The target is a carboxymuconolactone decarboxylase-like domain-containing protein.

Target sequence: MQRVNLGKAAPELYKAVAELDQLAMQKIKQAKIADGFAHLLKLRASQINQCAFCIRMHSHDALKSGETIDRIVLLDAWRECEYFTEKEQVALILVEEMTLLAVQHFPEQSYQKAREQLSDEEIAAIEWIAIVINAWNRIAIASHYRVAAEQ

Starting minibinder sequence: SKEEEKKKFKKKAEKKFTKLAKKVIEKNTGKKFGKEIEAMFFFQAGHLIIFLNVSISTKTENAIKKDLRKLYNSLSDKEKKALNIHRFYIIDD

Predicted complex (target, then binder):
């Protein structure tokens, strides 16, 4: 069944999400979080939501921004490897909690770990990126954006 | 101001690229120009998102992306820097 394309049906709303994305990335920069890692955060949420469109996009963005293939392919199993610092692990937990609200809520213990490793500015930047990418995942999935194999 | 002039130049480059991209897409789809593109969104991260009013095959999508890259590479250095397009994403009907 063909789906309503949310970008075509409401281009002003699509544009507003794009503007929100730009502002969220500015907060990442202000918090001195590397652009490459921000794309890994977007990739992590996209993996959890199973958004193929966003997984491919943010994998490429991460590589372009200085990330490595090992960190990208191991991201889904970040707890099972030694590729991520303690601060990075906490940031990944925050993104996961923000993405899995309907499944596991947001445990206070997870937030306490964030407070121990991250500043208010870093937490806000990470959580806003999580909000934005979850909006993009929903747009792409609901609209059935095709992900054709590239040659 | 310098920043205002940069924004004006970028908007002009985006309009120019959009017009030329319509021709690229028409060539690859066999459809009349202007009807096959619904919208283009230029993202700061270097994405160009193109919404089409036609369904296309994977082969056609890849041909469009290849020709759009050639078009981009034919632009002036100033235009390429202003547009800063790293990847093309096509969302068909």
């Amino acid at each position: 069944m063909q789906r309503v394309n949310l970008g075509k049906a409401a281009p002003e709303l699509y544009k507003a999400v794009a503007e929100l994305d730009q502002l969220a990335m500015q907060k990442i920069k202000q918090a001195k979080i590397a652009d490459g890692f921000a794309h890994l955060l977007k990739l992590r949420a996209s993996q959890i939501n199973q958004c193929a469109f966003c997984i491919r996009m943010h994998s490429h963005d991460a590589l372009k921004s200085g990330e490595t293939i090992d960190r990208i392919v191991l991201l889904d199993a970040w707890r099972e490897c030694e590729y991520f610092t303690e601060k990075e692990q906490v940031a990944l937990i925050l993104v996961e909690e923000m993405t899995l609200l309907a499944v596991q809520h947001f445990p206070e213990q997870s937030y306490q770990k964030a407070r121990e490793q991250l500043s208010d500015e870093e937490i806000a930047a990470i959580e806003w990126i999580a909000i934005v990418i979850n909006a993009w995942n929903r747009i792409a999935i609901a609209s059935h954006y095709r992900v054709a194999a590239e040659q | 101001s310098k920043e205002e002039e940069k924004k004006k130049f970028k908007k002009k480059a985006e309009k120019k690229f959009t017009k030329l991209a319509k021709k690229v897409i028409e060539k690859n789809t066999g459809k009349k120009f202007g009807k096959e593109i619904e919208a283009m969104f230029f993202f700061q991260a270097g994405h160009l998102i193109i919404f089409l009013n036609v369904s296309i095959s994977t082969k056609t999508e890849n041909a469009i992306k290849k020709d759009l890259r050639k078009l981009y590479n034919s632009l002036s250095d100033k235009e390429k820097k202003a547009l800063n397009i790293h990847r093309f994403y096509i969302i068909d009907d």

All structures are computed, and whether a substitution strengthens, weakens or preserves binding is likewise predicted rather than measured.

Variant Phe51→Met has higher predicted target affinity than the starting design. In the binder's second strand, Phe51 packs against target Asn5, Gly7, Lys8, Tyr14 and Tyr145, and methionine retains Gly7, Lys8 and Tyr14. The first strand also rearranges: binder Met40 gains target Lys8 and Pro11, and binder Phe42 replaces Phe41 and Phe43 against target Tyr14. The flexible side chain may let this strand settle better. Met51 is carried forward.

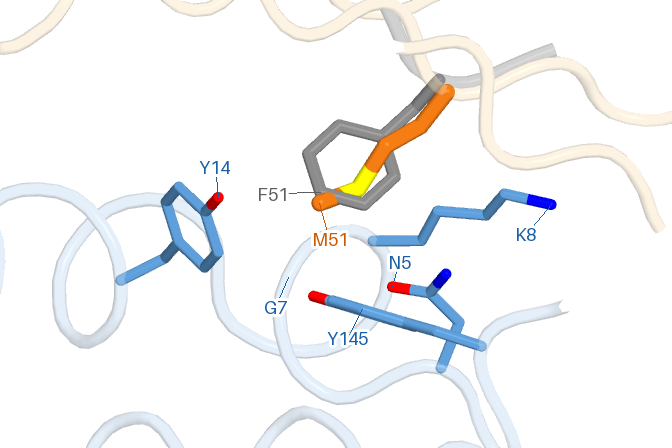
Phe51→Met near target Asn5, Gly7, Lys8, Tyr14 and Tyr145, with the old side chain gray, the new one orange and target residues blue. Here and below, any dashes link polar atoms that lie close in one sampled model; the description keeps to bonds found in a majority of the models.

In comparison to the best design so far, the binder carrying Lys2→Glu shows essentially no change in predicted affinity. Neither residue at this first-helix position contacts the target steadily, which likely explains why the charge reversal matters little. Lys2 stays.

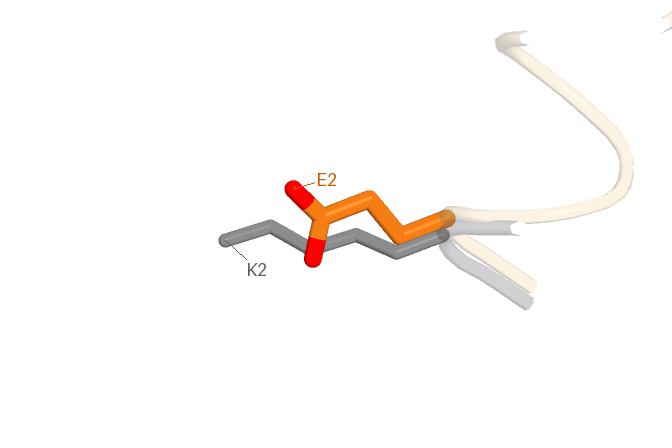
Lys2→Glu, with no target residue close enough to be drawn.

Relative to the best design so far, Phe42→Tyr + Ile49→Tyr + Leu52→Ala is predicted to bind much worse. Binder Phe42 lies against target Pro11, Tyr14 and Lys15, whereas tyrosine keeps only Tyr14. In the second strand, Tyr49 adds packing with target Phe53 and Met57, and Ala52 preserves the backbone hydrogen bond to target Lys8. Poorer packing at position 42 may contribute, but no substitution is isolated, and none is kept.

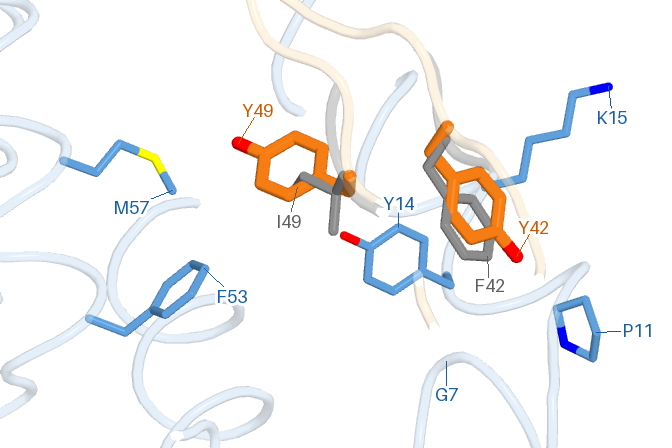
Phe42→Tyr and Ile49→Tyr near target Pro11, Tyr14, Lys15, Phe53 and Met57.

With the best design so far as the baseline, Met51→Phe + Asn53→Asp + His86→Ser lowers predicted affinity. In the binder's loops, Asp53 gains a salt bridge to target Lys8 and Ser86 a hydrogen bond to target Lys64. However, the first strand reverts to its starting arrangement, losing the Met40 and Phe42 contacts. Restoring Phe51 plausibly outweighs the new polar interactions, and the variant is set aside.

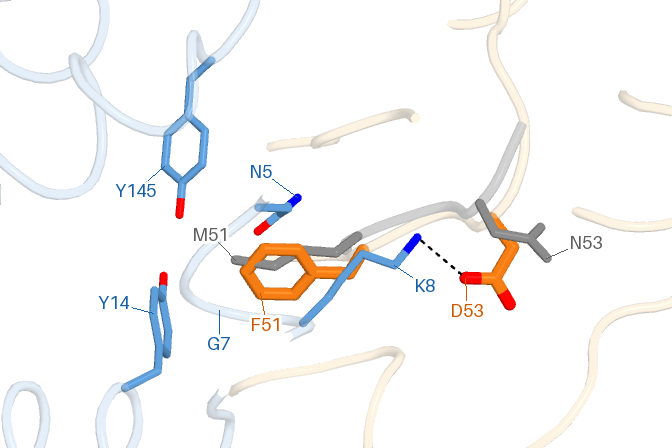
Met51→Phe and Asn53→Asp near target Asn5, Gly7, Lys8, Tyr14 and Tyr145.

Variant Leu52→Tyr + Asn53→Ala + Asp92→Asn has much lower predicted affinity than the best design so far. Binder position 52 loses its backbone hydrogen bond to target Lys8, while position 53 remains marginal. Near the binder's C terminus, neutral Asn92 cannot reproduce the aspartate's salt bridge to target Arg146. Either loss could matter, and the substitutions are dropped.

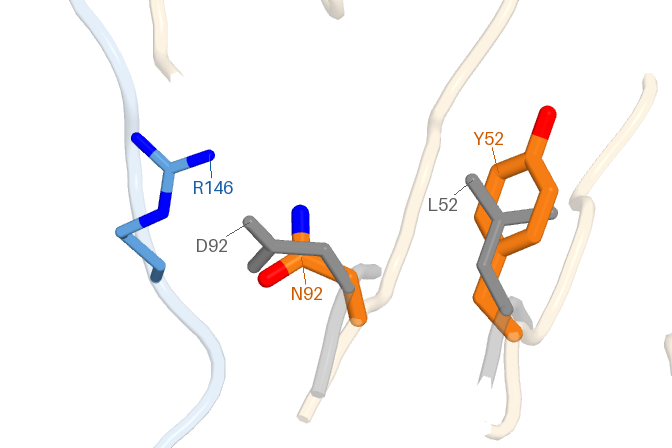
Asp92→Asn and Leu52→Tyr, shown with target Arg146.

In comparison to the best design so far, the binder carrying Phe42→Leu + Ile91→Met + Asp92→Asn shows a large predicted loss of affinity. Third-strand Met91 still packs against target Phe53 and Tyr145, but the smaller Leu42 no longer reaches target Pro11 or Lys15. The salt bridge to target Arg146 disappears again, as do second-helix contacts with target Ala148 and Ala149. The cost cannot be apportioned, and nothing is retained.

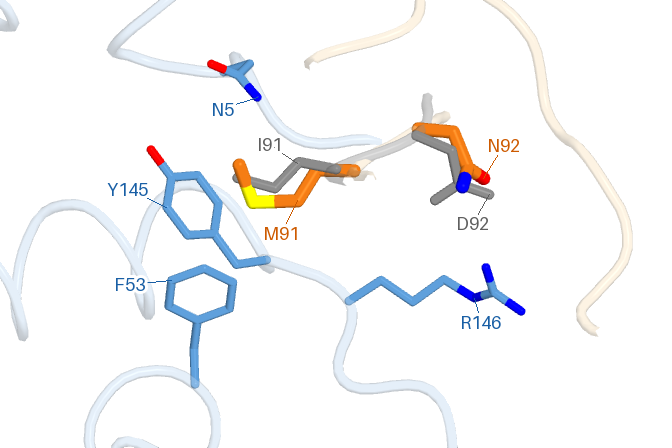
Ile91→Met and Asp92→Asn near target Asn5, Phe53, Tyr145 and Arg146.

Relative to the best design so far, Ala45→Met is predicted to bind much worse. Binder Ala45, in the loop between the first two strands, has no steady target contact. The methionine variant cannot be placed reliably on the target, so contacts offer no explanation. It is not adopted.

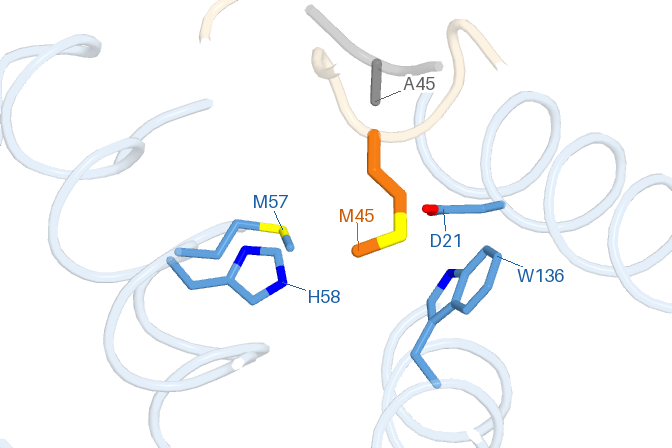
Ala45→Met near target Asp21, Met57, His58 and Trp136.

With the best design so far as the baseline, Gln44→Asn + Ala45→Met + Lys81→Glu raises predicted affinity. First-strand Gln44 packs against target Ala18 and hydrogen-bonds to its backbone, whereas the shorter asparagine bonds to target Gln22. Binder Met45 now lies along a target helix, against Asp21, Gln22 and Met25. Position 81, in the third helix, remains out of contact. Since Met45 fares poorly alone, it appears to need an accompanying change, most plausibly the adjacent Asn44. All three substitutions are carried forward.

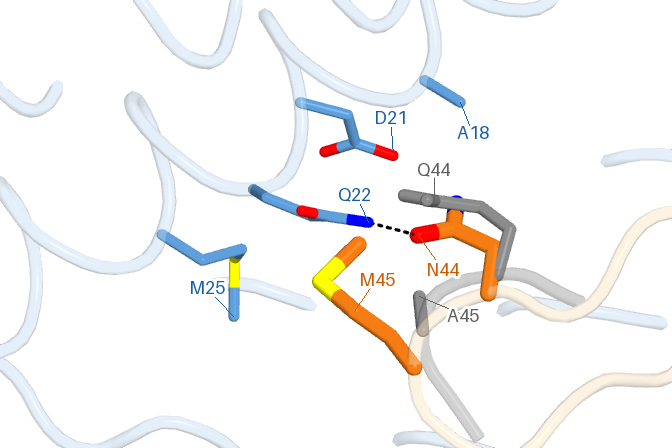
Gln44→Asn and Ala45→Met near target Ala18, Asp21, Gln22 and Met25.

Variant His47→Tyr has much lower predicted affinity than the best design so far. Both second-strand residues pack against target Met57 and hydrogen-bond to target Asp61, but the bond from binder Asn44 to target Gln22 is lost. The larger ring may displace the neighboring loop, although the contacts scarcely explain so large a drop. His47 stays.

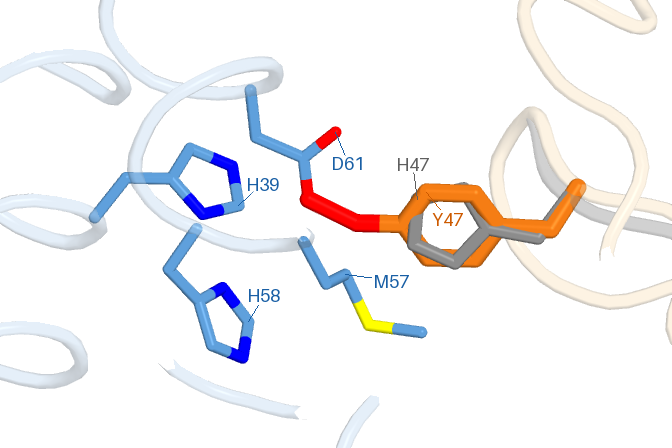
His47→Tyr near target His39, Met57, His58 and Asp61.

In comparison to the best design so far, the binder carrying Met45→Phe + Met51→Ile + Arg87→Phe shows a large predicted loss of affinity. Phe45 keeps target Met25 but trades Asp21 and Gln22 for Asp35 and His39. Branched Ile51 loses target Lys8 and Tyr145, which methionine reaches in the best design so far. In the third strand, Phe87 still packs against target His60 but lacks the arginine's hydrogen bond to it and salt bridge to target Glu150. Any of these could contribute, and none is kept.

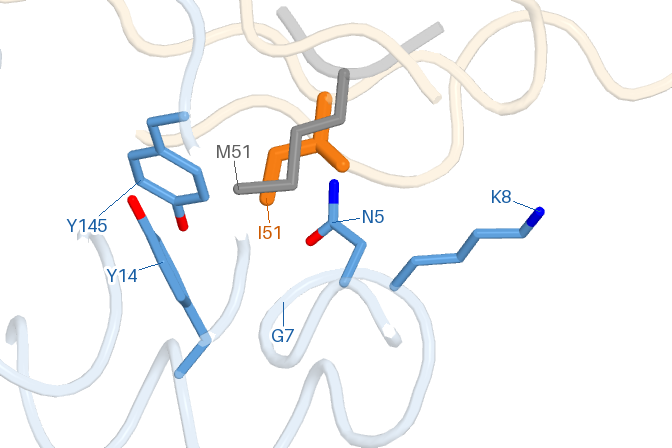
Met51→Ile near target Asn5, Gly7, Lys8, Tyr14 and Tyr145.

Relative to the best design so far, Met45→Thr + Asn53→Tyr + Ile56→Val is predicted to bind much worse. Binder Tyr53 gains packing on target Lys8, and loop residue Val56 retains a backbone hydrogen bond to target Arg146. Thr45, however, seems too short to reach target Asp21, Gln22 and Met25, and binder Asn44 loses its hydrogen bond. Disruption here is a likely cause, and the variant is discarded.

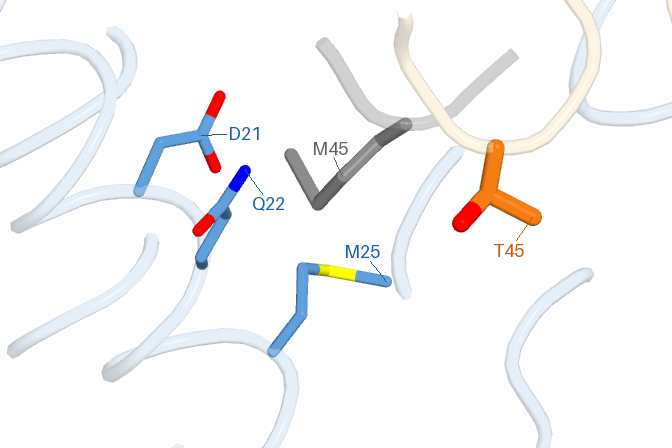
Met45→Thr near target Asp21, Gln22 and Met25.

With the best design so far as the baseline, Phe42→Tyr + Asn44→Phe + Arg87→Tyr sharply lowers predicted affinity. Binder Phe44 exchanges the hydrogen bond to target Gln22 for packing on target Ala18 and Trp136, while Tyr42 and Tyr87 lose steady contact altogether. The whole binder shifts, obscuring individual effects. No substitution is adopted.

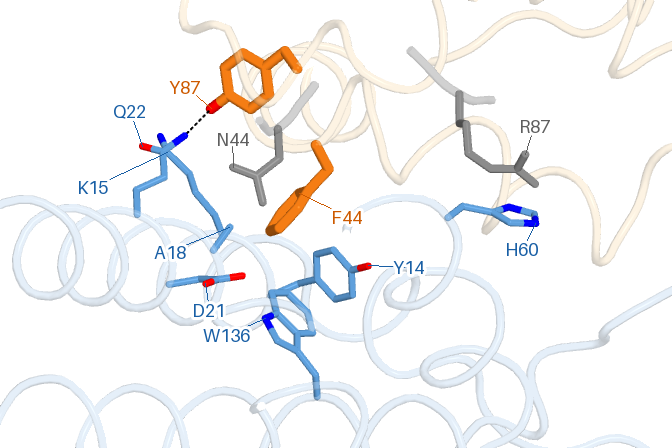
Asn44→Phe and Arg87→Tyr near target Ala18, Gln22, His60 and Trp136.

Variant Ser55→Met + Ile56→Leu + Asp92→Phe has much lower predicted affinity than the best design so far. In the loop after the second strand, Met55 only grazes the target and Leu56 keeps the backbone bond to target Arg146. Binder Phe92 packs against that arginine but cannot pair with its charge. The missing salt bridge is a plausible cause, shared with both Asn92 variants though never isolated. The set is dropped.

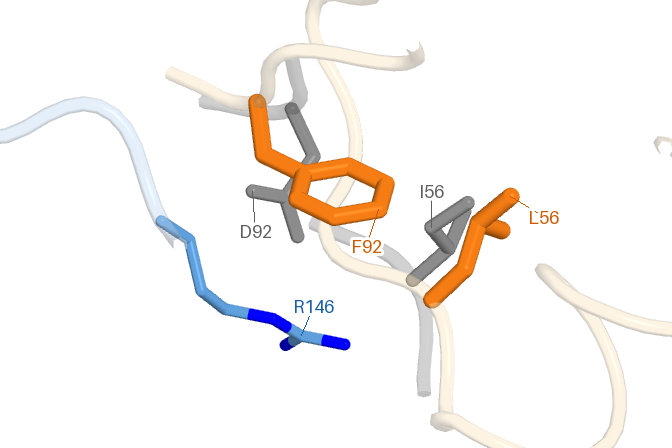
Asp92→Phe and Ile56→Leu beside target Arg146.

In comparison to the best design so far, the binder carrying Ile56→Val shows little change in predicted affinity. Its hydrogen bond to target Arg146 uses the backbone, so a slightly smaller side chain apparently suffices. This also suggests that the earlier Val56 variant suffers from its other substitutions. Ile56 stays.

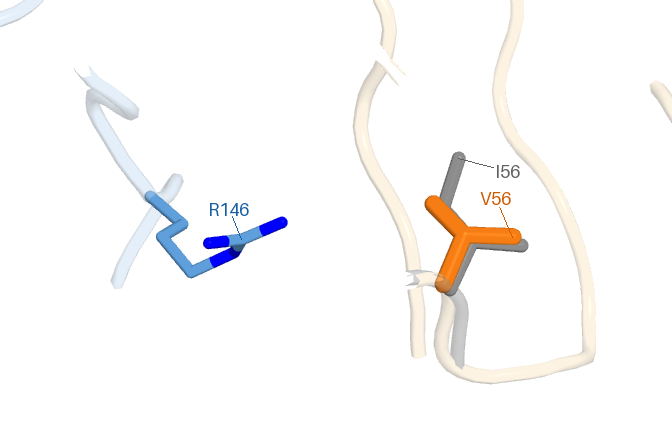
Ile56→Val beside target Arg146.

Relative to the best design so far, Lys65→Arg is predicted to bind about equally well. Both second-helix residues form a salt bridge with target Glu150, so the conserved positive charge probably accounts for the result. Arginine also avoids the lysine's close approach to the like-charged target Arg56, without evident benefit. Lys65 stays.

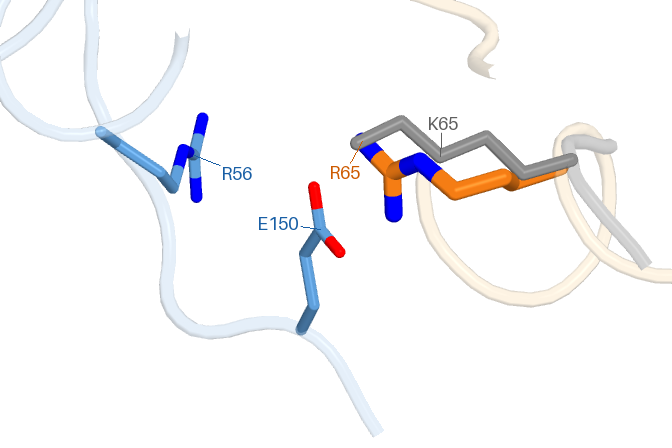
Lys65→Arg near target Arg56 and Glu150.

With the best design so far as the baseline, Met45→Gly sharply lowers predicted affinity. Glycine forfeits all packing against target Asp21, Gln22 and Met25, and binder Met40 and Phe42 lose contacts around target Lys8 and Pro11. This single substitution suggests that, in this background, Met45 both supplies packing and steadies the first strand. Methionine is retained.

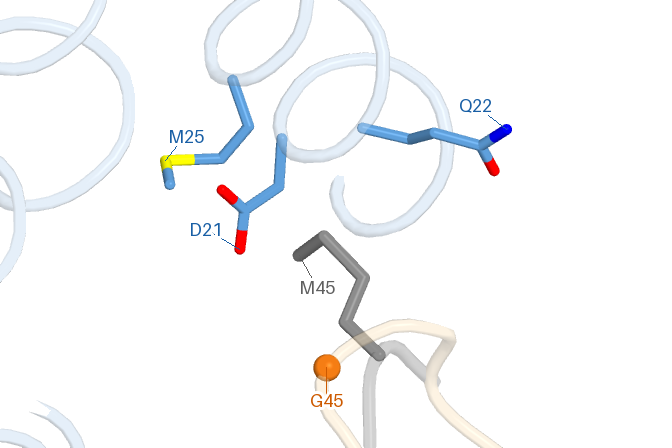
Met45→Gly near target Asp21, Gln22 and Met25.

Variant Glu61→Gln + Asn62→Asp + Lys65→Tyr has much lower predicted affinity than the best design so far. These second-helix substitutions remove, respectively, the salt bridge to target Arg146, a hydrogen bond to the backbone of target Ala149 and the salt bridge to target Glu150. The remaining packing apparently cannot replace charge pairing along the target's C-terminal tail. None is kept.

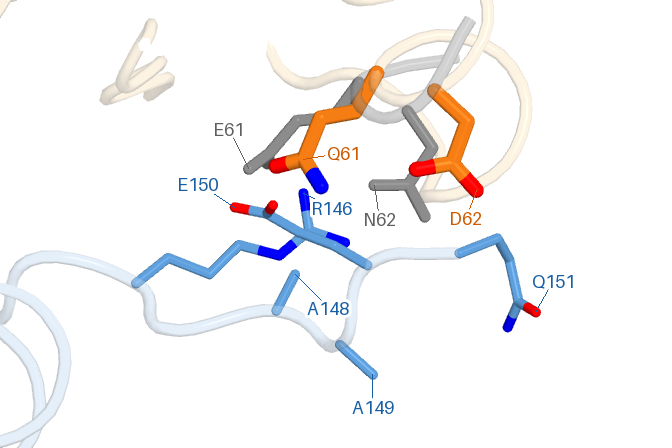
Asn62→Asp and Glu61→Gln near target Arg146, Ala148, Ala149, Glu150 and Gln151.

In comparison to the best design so far, the binder carrying Lys65→Asn shows a predicted loss of affinity. The short, neutral asparagine makes no steady target contact. Together with the arginine result, this suggests that pairing with target Glu150 is worth more than relieving repulsion from target Arg56. Lys65 stays.

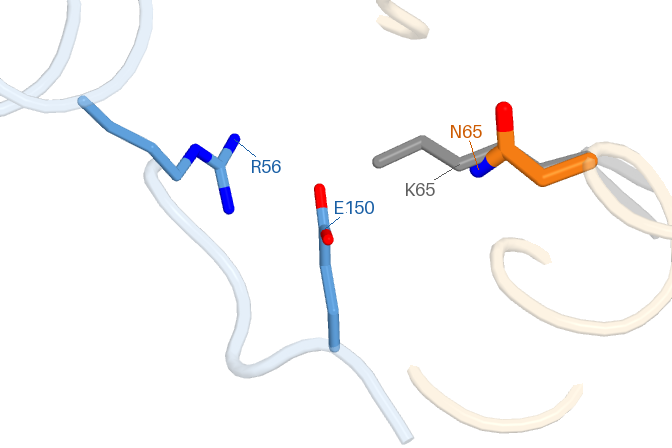
Lys65→Asn near target Arg56 and Glu150.

The best design overall carries Gln44→Asn + Ala45→Met + Phe51→Met + Lys81→Glu. It has a confidently modelled interface and is predicted to bind far better than the starting design.

Final sequence: SKEEEKKKFKKKAEKKFTKLAKKVIEKNTGKKFGKEIEAMFFFNMGHLIIMLNVSISTKTENAIKKDLRKLYNSLSDKEKEALNIHRFYIIDD

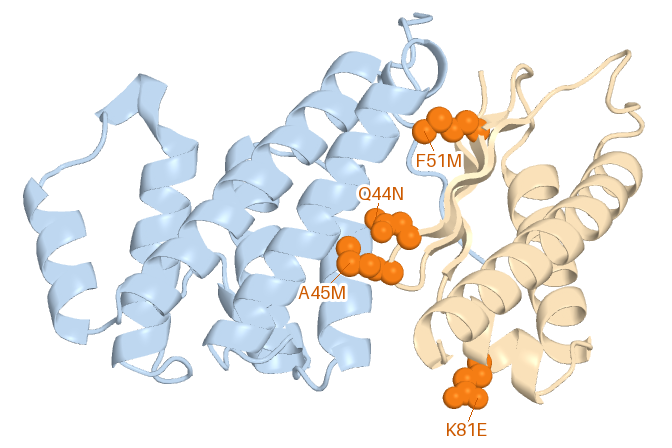
The final complex, with the target pale blue, the binder pale orange and side chains that differ from the start as orange spheres.

Against the target's helices, the predictions favor flexible nonpolar side chains: binder Met51 at target Gly7, Lys8, Tyr14 and Tyr145, and binder Met45 at target Asp21, Gln22 and Met25. Met45 is favored only in the background containing Asn44, which hydrogen-bonds to target Gln22, and Glu81. Binder Met40 and Phe42 cover target Pro11, compact His47 meets target Met57 and Asp61, and Tyr89 and Ile91 pack against target Phe53.

Along the target's tail, the predictions favor complementary charges: binder Glu61 and Asp92 for target Arg146, and binder Arg87 and a lysine or arginine at 65 for target Glu150. Among these, only position 65 is tested alone. Binder positions 52 and 56 contribute backbone hydrogen bonds, and 56 tolerates valine. The changes to avoid are phenylalanine at 51, tyrosine at 47, shortening Met45 and neutralizing the salt-bridging residues, with weaker evidence, from combined substitutions, against replacing Phe42.